The target was a carrier domain-containing protein from Eubacterium sp.

Target sequence: MDKIYDILRRIKDMEYSEETKLFSSGIMDSFDMVMLVNLLMDEYKIKVSPAHINLENFDTPKKINDYLSRRSPLPLNQV

Starting antibody Fv, with each chain numbered sequentially: VH: EVQLQESGTELVKPGASVKISCKASGYTSTGYEIHWVKQRPEQGLEWIGYINMGSGRTKYNEKFKVKATLTADQSSSTAYMQLNSLTSEDSAVYFCKRQPILQIFNRYWGQGTTLTVSS VL: DIELTQSPSSLSASLGGKVTITCKASQDAGYWIGWYQHKPGKGPRLLIHYTDELYPGIPSRFRGSGSGRDYSFSISNLEGGDIATYYCLQLVLGITFGGGTKLEIK

The two are predicted to dock like this:
Amino acid sequence: MDKIYDILRRIKDMEYSEETKLFSSGIMDSFDMVMLVNLLMDEYKIKVSPAHINLENFDTPKKINDYLSRRSPLPLNQV
Amino acid sequence: EVQLQESGTELVKPGASVKISCKASGYTSTGYEIHWVKQRPEQGLEWIGYINMGSGRTKYNEKFKVKATLTADQSSSTAYMQLNSLTSEDSAVYFCKRQPILQIFNRYWGQGTTLTVSS
Amino acid sequence: DIELTQSPSSLSASLGGKVTITCKASQDAGYWIGWYQHKPGKGPRLLIHYTDELYPGIPSRFRGSGSGRDYSFSISNLEGGDIATYYCLQLVLGITFGGGTKLEIK
């Protein structure tokens, strides 16, 4: 959760809770979404497909954390 | 099914203003933006800006910040673009594009509004 | 702003042939590159999204590839219906289009 809050503050510096509505509230726009996905992929070493970018997975910090817990690292990051 | 209907073709004189509309139908969610794109045959496509249909938030390409004003009427699901101080450089086809905030690659475009600015 | 330099600006090819169009970004665009087809009197048609993924309903003779700053788009087995202008598009910092490539079929 701390990494997610740090990323969100880099995009828009404000207070967040687990249930803060990021996109359905209009706090973040589509360009903020692209920045968020890029920062998450870089930090967590994952690829985010278009089908996964939706309100169910991304509209709150809690939902983002739950989504990330289901993702595997990119294969090219093998030792 | 989502449809975007733009207002009709406009023929206007230099120095005037025009207001182009983009009405969305078949859509009940408030989580989307209406983006506006200028198309000139010799200069290709240029992004103008967007308006969030739920919040009224706008963002503009700096090139168009003085030229264009974006507004919305939530009750009719209609976005508007006003173009001011028209010159021949504003003669173009203007498209509106619906962009759900989390589906940035999508196919929902209006049919285009042709604006001709001539004396 | 990310600038997209698209090459070539025009090209001519034969039916059944193959063409390749390139798009160079002024800074890293990740996989947030799309390719649009545009015909006069119609809105742009999305062909490729996420650099190399076919948009639903688009035939596999359209292909995208690339990463970082260098992106390519190709059309194989060219048909008359492919006569159009093609644009690359980035969505990282605002929306920016490439200058376009006019395709003619001889």
């Amino acid at each position: 959760m701390d990494k997610i809050y740090d990323i969100l503050r880099r995009i828009k510096d404000m207070e967040y809770s687990e249930e803060t509505k990021l996109f359905s509230s209009g706090i973040m726009d589509s360009f903020d979404m692209v920045m968020l996905v890029n920062l998450l992929m870089d930090e967590y070493k994952i690829k985010v497909s278009p089908a996964h970018i939706n309100l169910e997975n991304f509209d709150t910090p809690k939902k983002i954390n739950d989504y990330l817990s289901r993702r595997s690292p990119l294969p090219l990051n093998q030792v | 099914e989502v449809q975007l209907q733009e207002s009709g073709t406009e023929l206007v004189k230099p120095g005037a203003s025009v207001k182009i509309s983009c009405k969305a139908s078949g859509y009940t969610s408030t989580g989307y933006e209406i983006h506006w794109v200028k198309q000139r045959p010799e200069q290709g496509l240029e992004w103008i800006g967007y308006i969030n249909m739920g919040s009224g938030r706008t963002k503009y390409n700096e090139k168009f910040k003085v030229k264009a004003t974006l507004t919305a009427d939530q009750s009719s699901s209609t976005a508007y673009m006003q173009l001011n101080s028209l010159t021949s450089e504003d003669s173009a086809v203007y498209f509106c594009k619906r962009q759900p905030i989390l589906q940035i690659f999508n196919r929902y475009w209006g049919q285009g509004t042709t604006l001709t600015v001539s004396s | 702003d990310i600038e997209l330099t698209q090459s070539p600006s025009s090209l001519s090819a034969s039916l059944g042939g193959k063409v390749t169009i390139t798009c160079k970004a002024s800074q890293d665009a990740g996989y947030w590159i799309g390719w649009y087809q545009h015909k006069p009197g119609k809105g742009p048609r999305l062909l490729i999204h996420y650099t190399d993924e076919l948009y639903p309903g688009i035939p596999s003779r359209f292909r995208g590839s690339g990463s970082g700053r260098d992106y390519s788009f190709s059309i194989s087995n060219l048909e008359g219906g492919d006569i159009a202008t093609y644009y690359c598009l980035q969505l990282v910092l605002g929306i920016t289009f490439g200058g376009g490539t006019k395709l003619e079929i001889k």

All structures and effects on binding described here were computed by a model, not measured.

The first step, heavy-chain Arg57Lys in CDR-H2, was predicted to leave binding about the same. Arginine had formed a salt bridge with target Asp29 and a hydrogen bond to the backbone of target Ile27. Lysine lost both and still lay near the like charge of target Lys12, which suggested that those bonds contributed little on balance. The starting design was kept.

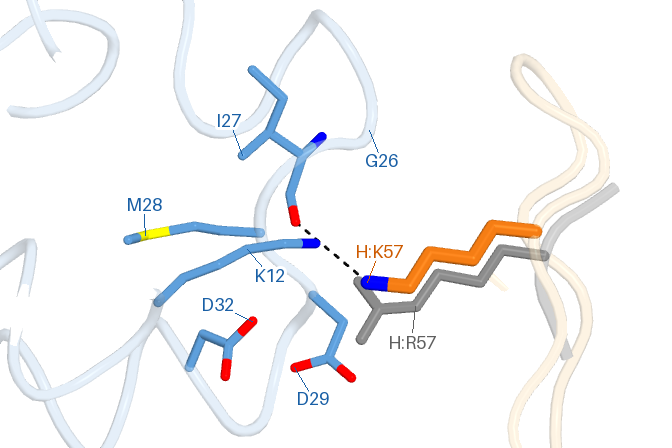
Heavy-chain Arg57Lys near target Lys12, Ile27 and Asp29, with the old side chain in gray, the new one in orange and target residues in blue. Each close-up shows one of several predicted models, with close polar atoms joined by dashes; some don't hold up in repeat predictions, and the text doesn't count them.

Light-chain Val92Leu in CDR-L3 also made no appreciable difference to predicted binding. Valine only grazed target Val34 and Asn38, and the longer leucine did no more, so the edit was not kept.

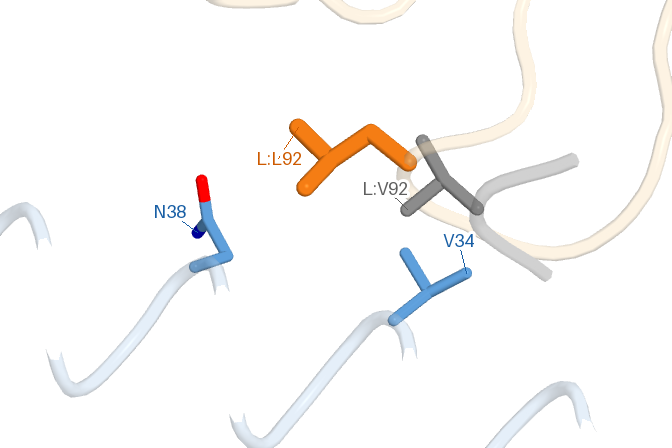
Light-chain Val92Leu beside target Val34 and Asn38.

At the neighboring position, light-chain Leu91Val was predicted to improve binding. Both side chains made only glancing contact with target Phe31 and Val34, so the contacts did not explain the gain. This variant became the best design so far.

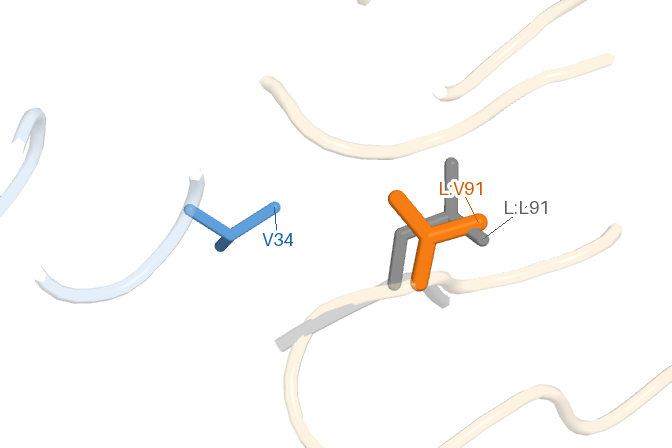
Light-chain Leu91Val near target Val34.

Combining heavy-chain Lys59Ile and Leu102Ile with light-chain Trp32Asn was predicted to impair binding severely. Lys59 had paired with target Asp29 and rested against target Phe31. Leu102, in CDR-H3, had covered target Phe23, Met33 and Ile53 through Leu55, while Trp32, in CDR-L1, had lain along the target helix spanning Met33 to Asn38. The variant could not be placed reliably on the target, so its contacts were unknown. Losing a charge pair and a large aromatic surface together was a plausible cause, and the edits were discarded.

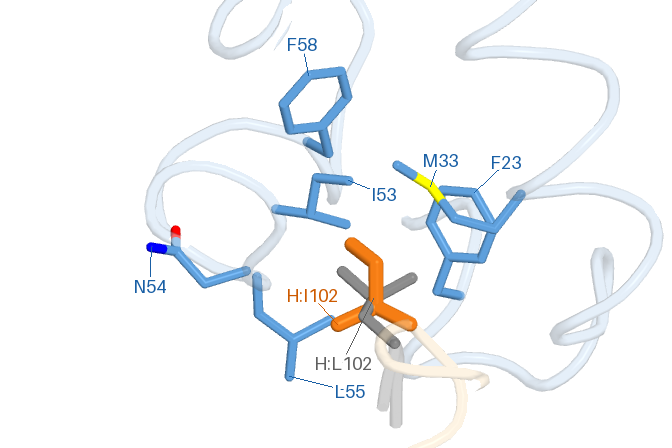
Heavy-chain Leu102Ile among target Phe23, Met33, Ile53 and Leu55.

Predicted binding improved with heavy-chain Ser55Thr and Ile104Pro plus light-chain Thr51Ala. In CDR-H3, Ile104 had touched target Ser30, Phe31, Met33 and Val34, whereas the compact proline met only Met33. Thr55 skimmed target Ser25 as well as Gly26, and position 51 made no lasting contact in either form. Elsewhere, heavy-chain Thr30 gained a hydrogen bond to the backbone of target Ser24 and contact with Ser25, and light-chain Trp32 reached target Ile53, although heavy-chain His35 left target Phe31. Proline restricts the backbone and may have helped the loop settle, but its share could not be separated. All three edits were carried forward.

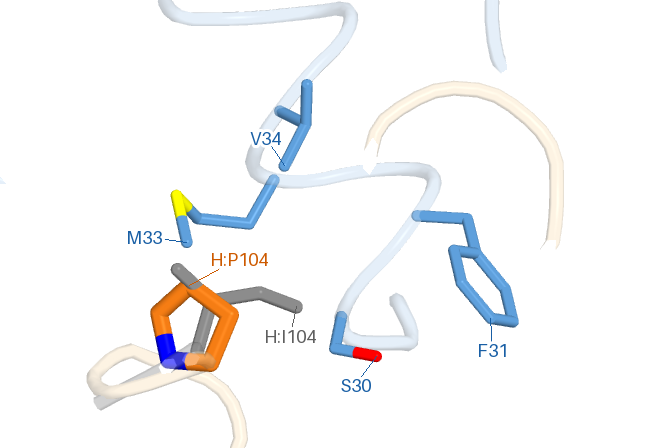
Heavy-chain Ile104Pro beside target Ser30, Phe31, Met33 and Val34.

Heavy-chain Arg107Lys in CDR-H3 had essentially no predicted effect. It preserved the positive charge at a position where neither residue engaged the target consistently, and it was not adopted.

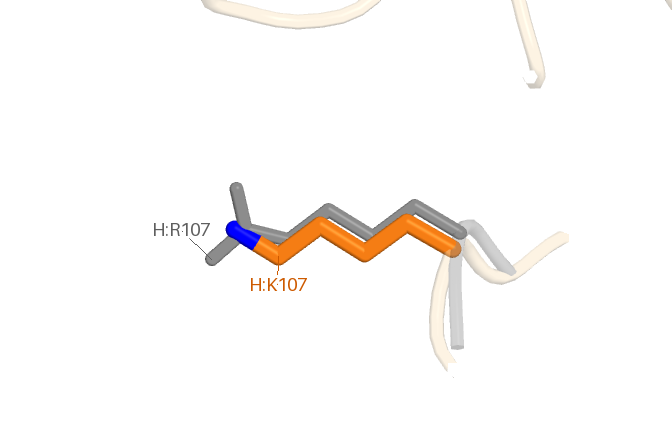
Heavy-chain Arg107Lys, with no target residue close enough to be drawn.

Heavy-chain Pro104Val, made with light-chain Tyr50Leu and Glu53Leu in CDR-L2, was predicted to impair binding greatly. Both leucines still lay against target Pro50, and valine added target Ser30 and Val34 to the contact with Met33. However, heavy-chain Thr30 lost its hold on target Ser24 and Ser25, and light-chain Tyr31 slipped off target Pro50. The extra bulk at 104 may have shifted the fit, or leucine may have replaced poorly an aromatic ring, which stacks well on proline. The best design so far was unchanged.

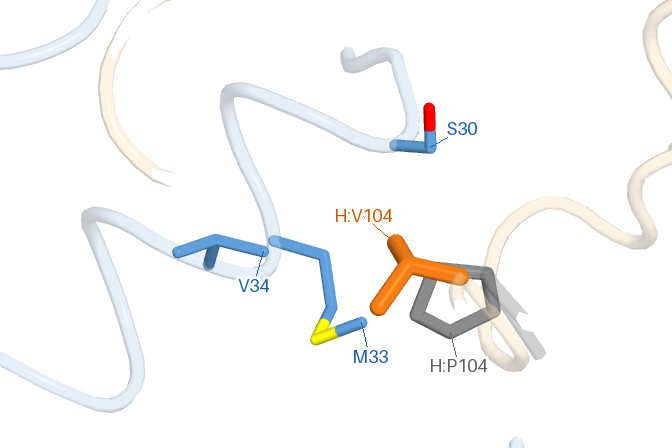
Heavy-chain Pro104Val next to target Ser30, Met33 and Val34.

The next step joined heavy-chain Leu102Tyr to light-chain Glu53Asp and Gly94Gln, and was predicted to impair binding. Of the largely hydrophobic patch that leucine had covered, tyrosine retained only target Leu55, suggesting that its long, flat ring fitted poorly there. The shorter Asp53 drew back from target Pro50, and Gln94, like glycine, only brushed target Phe31. The salt bridge from heavy-chain Lys59 to target Asp29 also disappeared. None of the edits was kept.

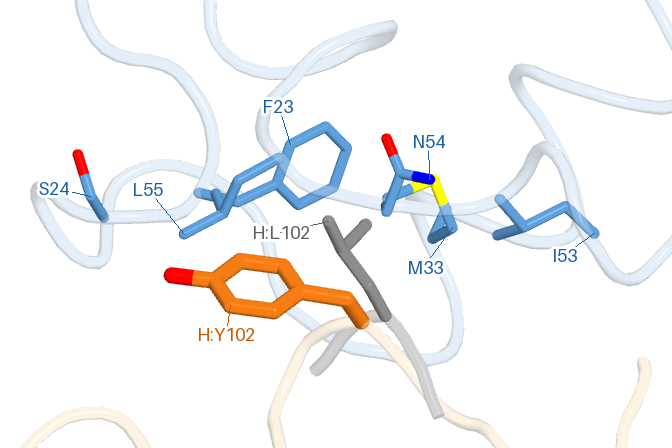
Heavy-chain Leu102Tyr with target Phe23, Met33, Ile53 and Leu55.

Heavy-chain Thr55Ser and Arg57Lys with light-chain Val92Thr likewise impaired predicted binding and were set aside. Ser55 lost the slight contact with target Ser25 and Gly26, and Lys57 gave up the hydrogen bond to the backbone of target Ile27. Val92 had by now settled against target Val34, which the more polar threonine only grazed. Since Arg57Lys had been neutral in the starting design, the other edits or the combination were the likelier cause.

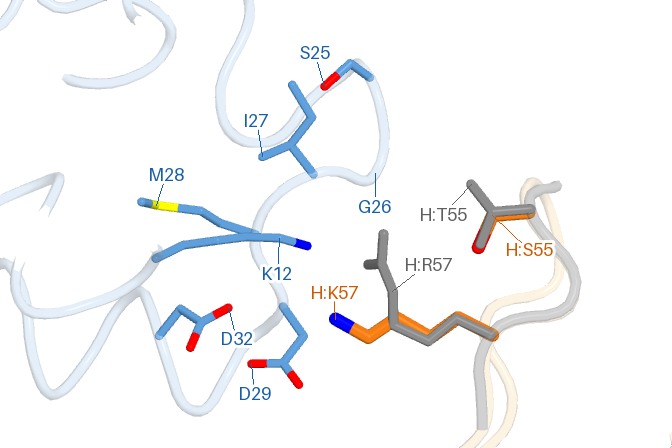
Heavy-chain Arg57Lys and Thr55Ser near target Lys12, Ser25, Gly26, Ile27 and Asp29.

For heavy-chain Thr30Leu and Pro104Leu together with light-chain Tyr31Trp, the prediction was a large impairment. In CDR-H1, leucine at 30 lost threonine's hydrogen bond to target Ser24 and its contact with Ser25. In CDR-L1, tryptophan spread over target Met41 and Val48 through Pro50 but lacked the bond that tyrosine had made to the Val48 backbone. Leu104 reached target Ser30 and Val34, as valine had. Broader nonpolar contact apparently did not make up for the lost hydrogen bonds, and the variant was dropped.

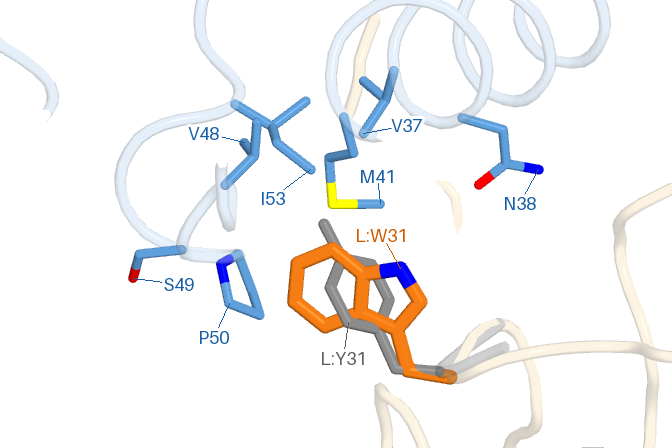
Light-chain Tyr31Trp beside target Met41, Val48, Ser49 and Pro50.

On its own, light-chain Trp32His was predicted to impair binding sharply. Tryptophan had lain across target Met33, Val34, Val37, Asn38 and Ile53. Histidine preserved the hydrogen bond to Asn38 but otherwise rested only on Val34, and heavy-chain Thr30 again lost its contacts. Because the Asn38 bond survived, tryptophan's value appeared to lie in its broad hydrophobic ring system. That also fitted the earlier variant containing Trp32Asn. Tryptophan was retained.

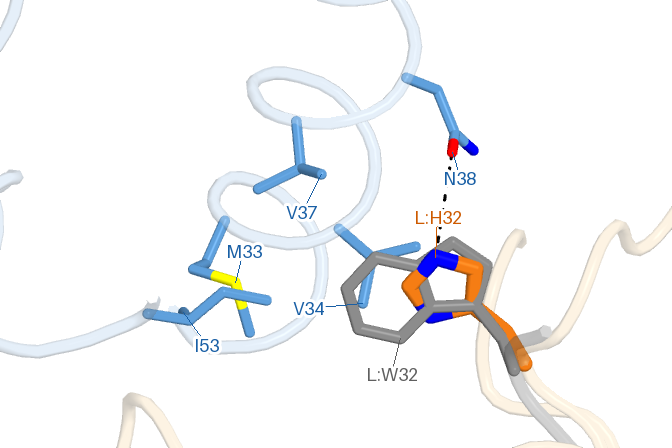
Light-chain Trp32His against target Met33, Val34, Val37, Asn38 and Ile53.

Heavy-chain Gly31Arg, accompanied by light-chain Tyr31Ile and Glu53Ser, was predicted to impair binding. Arginine lay against target Ser24 and Leu55, gaining surface over glycine, but neighboring heavy-chain Thr30 came away from the target. Isoleucine gave up tyrosine's contact with target Pro50 and its bond to the Val48 backbone, and hardly reached Met41. Ser53 also retreated from Pro50. The thinner coverage around that proline may have outweighed what arginine added, and the edits were not kept.

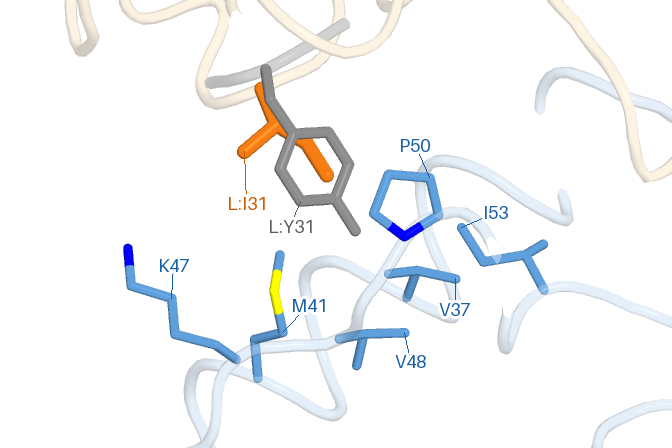
Light-chain Tyr31Ile near target Met41, Val48 and Pro50.

Heavy-chain Asn106Asp and Arg107Lys in CDR-H3, with light-chain Leu93Lys in CDR-L3, were predicted to improve binding. None of these positions held a steady contact before or after, so any effect was presumably indirect. Heavy-chain Gln103 gained a hydrogen bond to the backbone of target Pro50, heavy-chain His35 returned to target Phe31, and light-chain Tyr31 settled onto target Val48. Meanwhile, heavy-chain Thr30 left target Ser25 and heavy-chain Leu102 left target Met33. Arg107Lys alone had been neutral, which pointed to the other edits or the combination. This became the best design so far.

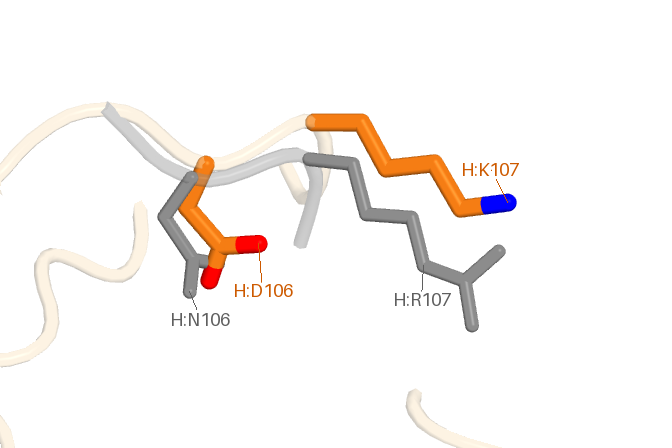
Heavy-chain Asn106Asp and Arg107Lys, with no target residue near enough to appear.

A step confined to CDR-H2, heavy-chain Tyr50Leu, Asn52Ser and Thr55Ser, impaired predicted binding. Tyrosine had both hydrogen-bonded to target Asp29 and lain against Asp29 and Phe31. Leucine, lacking a hydroxyl, kept only Phe31. The serines moved closer to target Gly26, but heavy-chain Gln103 lost its new bond to target Pro50. The missing tyrosine was a likely contributor, though it was not tested alone. The variant was set aside.

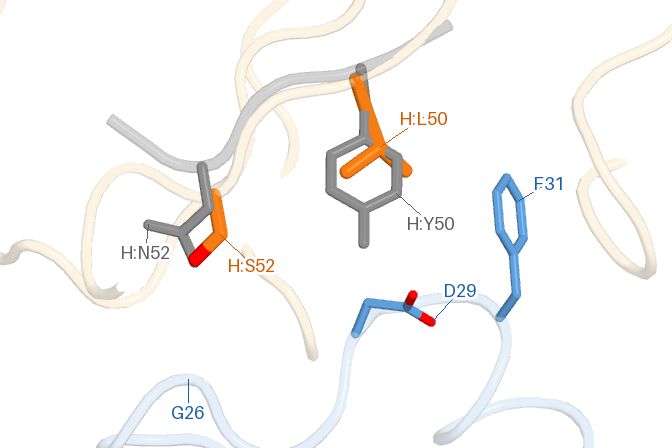
Heavy-chain Tyr50Leu and Asn52Ser with target Gly26, Asp29 and Phe31.

Heavy-chain Glu33Tyr, Arg57Leu and Pro104Leu were together predicted to impair binding. In CDR-H1, Glu33 had sat near the like charge of target Asp29 while hydrogen-bonding to both the side chain and backbone of target Ser30. Tyrosine removed the repulsion but kept only the backbone bond. Leu57 removed a similar repulsion with target Lys12, yet lost arginine's bonds to the backbone of target Gly26 and Ile27. Leu104 again extended to target Ser30 and Val34. Any relief from like charges seemed too small to offset the other changes, and the edits were discarded.

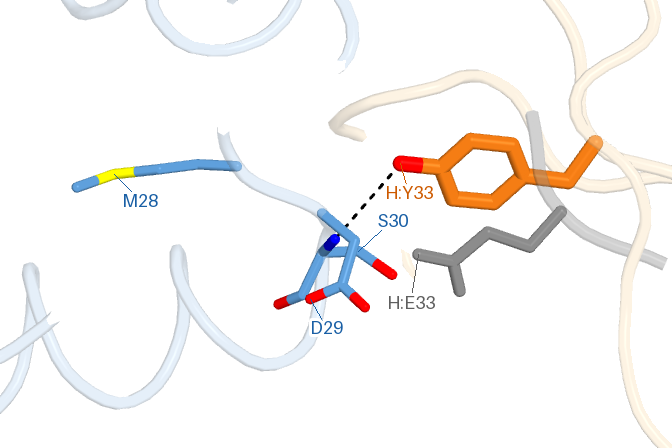
Heavy-chain Glu33Tyr beside target Met28, Asp29 and Ser30.

The single edit heavy-chain Ile101Gly, in CDR-H3, was predicted to impair binding greatly. Isoleucine had pressed against target Phe23 and Asp29, which glycine could scarcely reach. Heavy-chain Arg57 and Gln103 also lost their bonds to the backbone of target Gly26 and Pro50, respectively. Removing the side chain probably left a gap and loosened the loop, so isoleucine stayed.

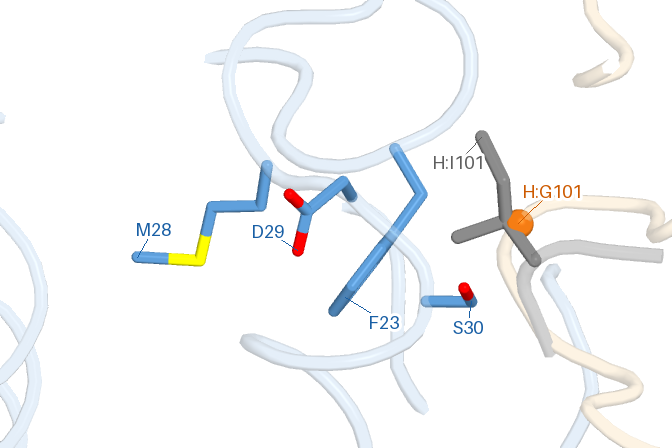
Heavy-chain Ile101Gly near target Phe23, Met28, Asp29 and Ser30.

The best design overall carried heavy-chain Ser55Thr, Ile104Pro, Asn106Asp and Arg107Lys, and light-chain Thr51Ala, Leu91Val and Leu93Lys. It was predicted to bind far better than the starting design, with a confidently modelled interface.

Final design: VH: EVQLQESGTELVKPGASVKISCKASGYTSTGYEIHWVKQRPEQGLEWIGYINMGTGRTKYNEKFKVKATLTADQSSSTAYMQLNSLTSEDSAVYFCKRQPILQPFDKYWGQGTTLTVSS VL: DIELTQSPSSLSASLGGKVTITCKASQDAGYWIGWYQHKPGKGPRLLIHYADELYPGIPSRFRGSGSGRDYSFSISNLEGGDIATYYCLQVVKGITFGGGTKLEIK

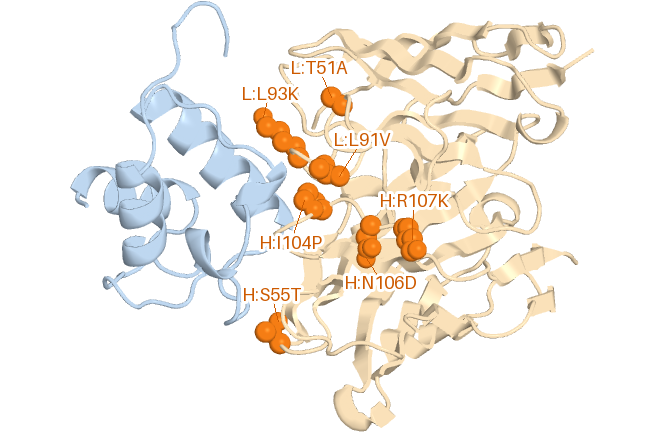
The whole final complex, with the target in pale blue, the binder in pale orange and the side chains that differ from the start as orange spheres.

Against this target, the predictions favored firm hydrophobic cover, most clearly from tryptophan at light-chain 32 over target Met33, Val34, Val37 and Ile53, and from isoleucine at heavy-chain 101 against target Phe23. Shrinking either was enough to impair predicted binding severely.

Other preferences were less certain because they came from combined edits. They included leucine at heavy-chain 102 on the patch around target Phe23 and Leu55, compact proline at heavy-chain 104 against target Met33, and tyrosines at light-chain 31 and 50 around target Pro50. Target Asp29 and Ser30 were best served by polar partners, namely heavy-chain Tyr50, Lys59 and Glu33, with Tyr50 and Lys59 also helping to enclose target Phe31.

The predictions argued against trading these hydrogen-bonding side chains for nonpolar ones, or adding bulk at heavy-chain 102 and 104 simply to gain contact. They favored preserving the central contacts while adjusting positions at or beyond the edge of the interface, as with the smaller valine at light-chain 91.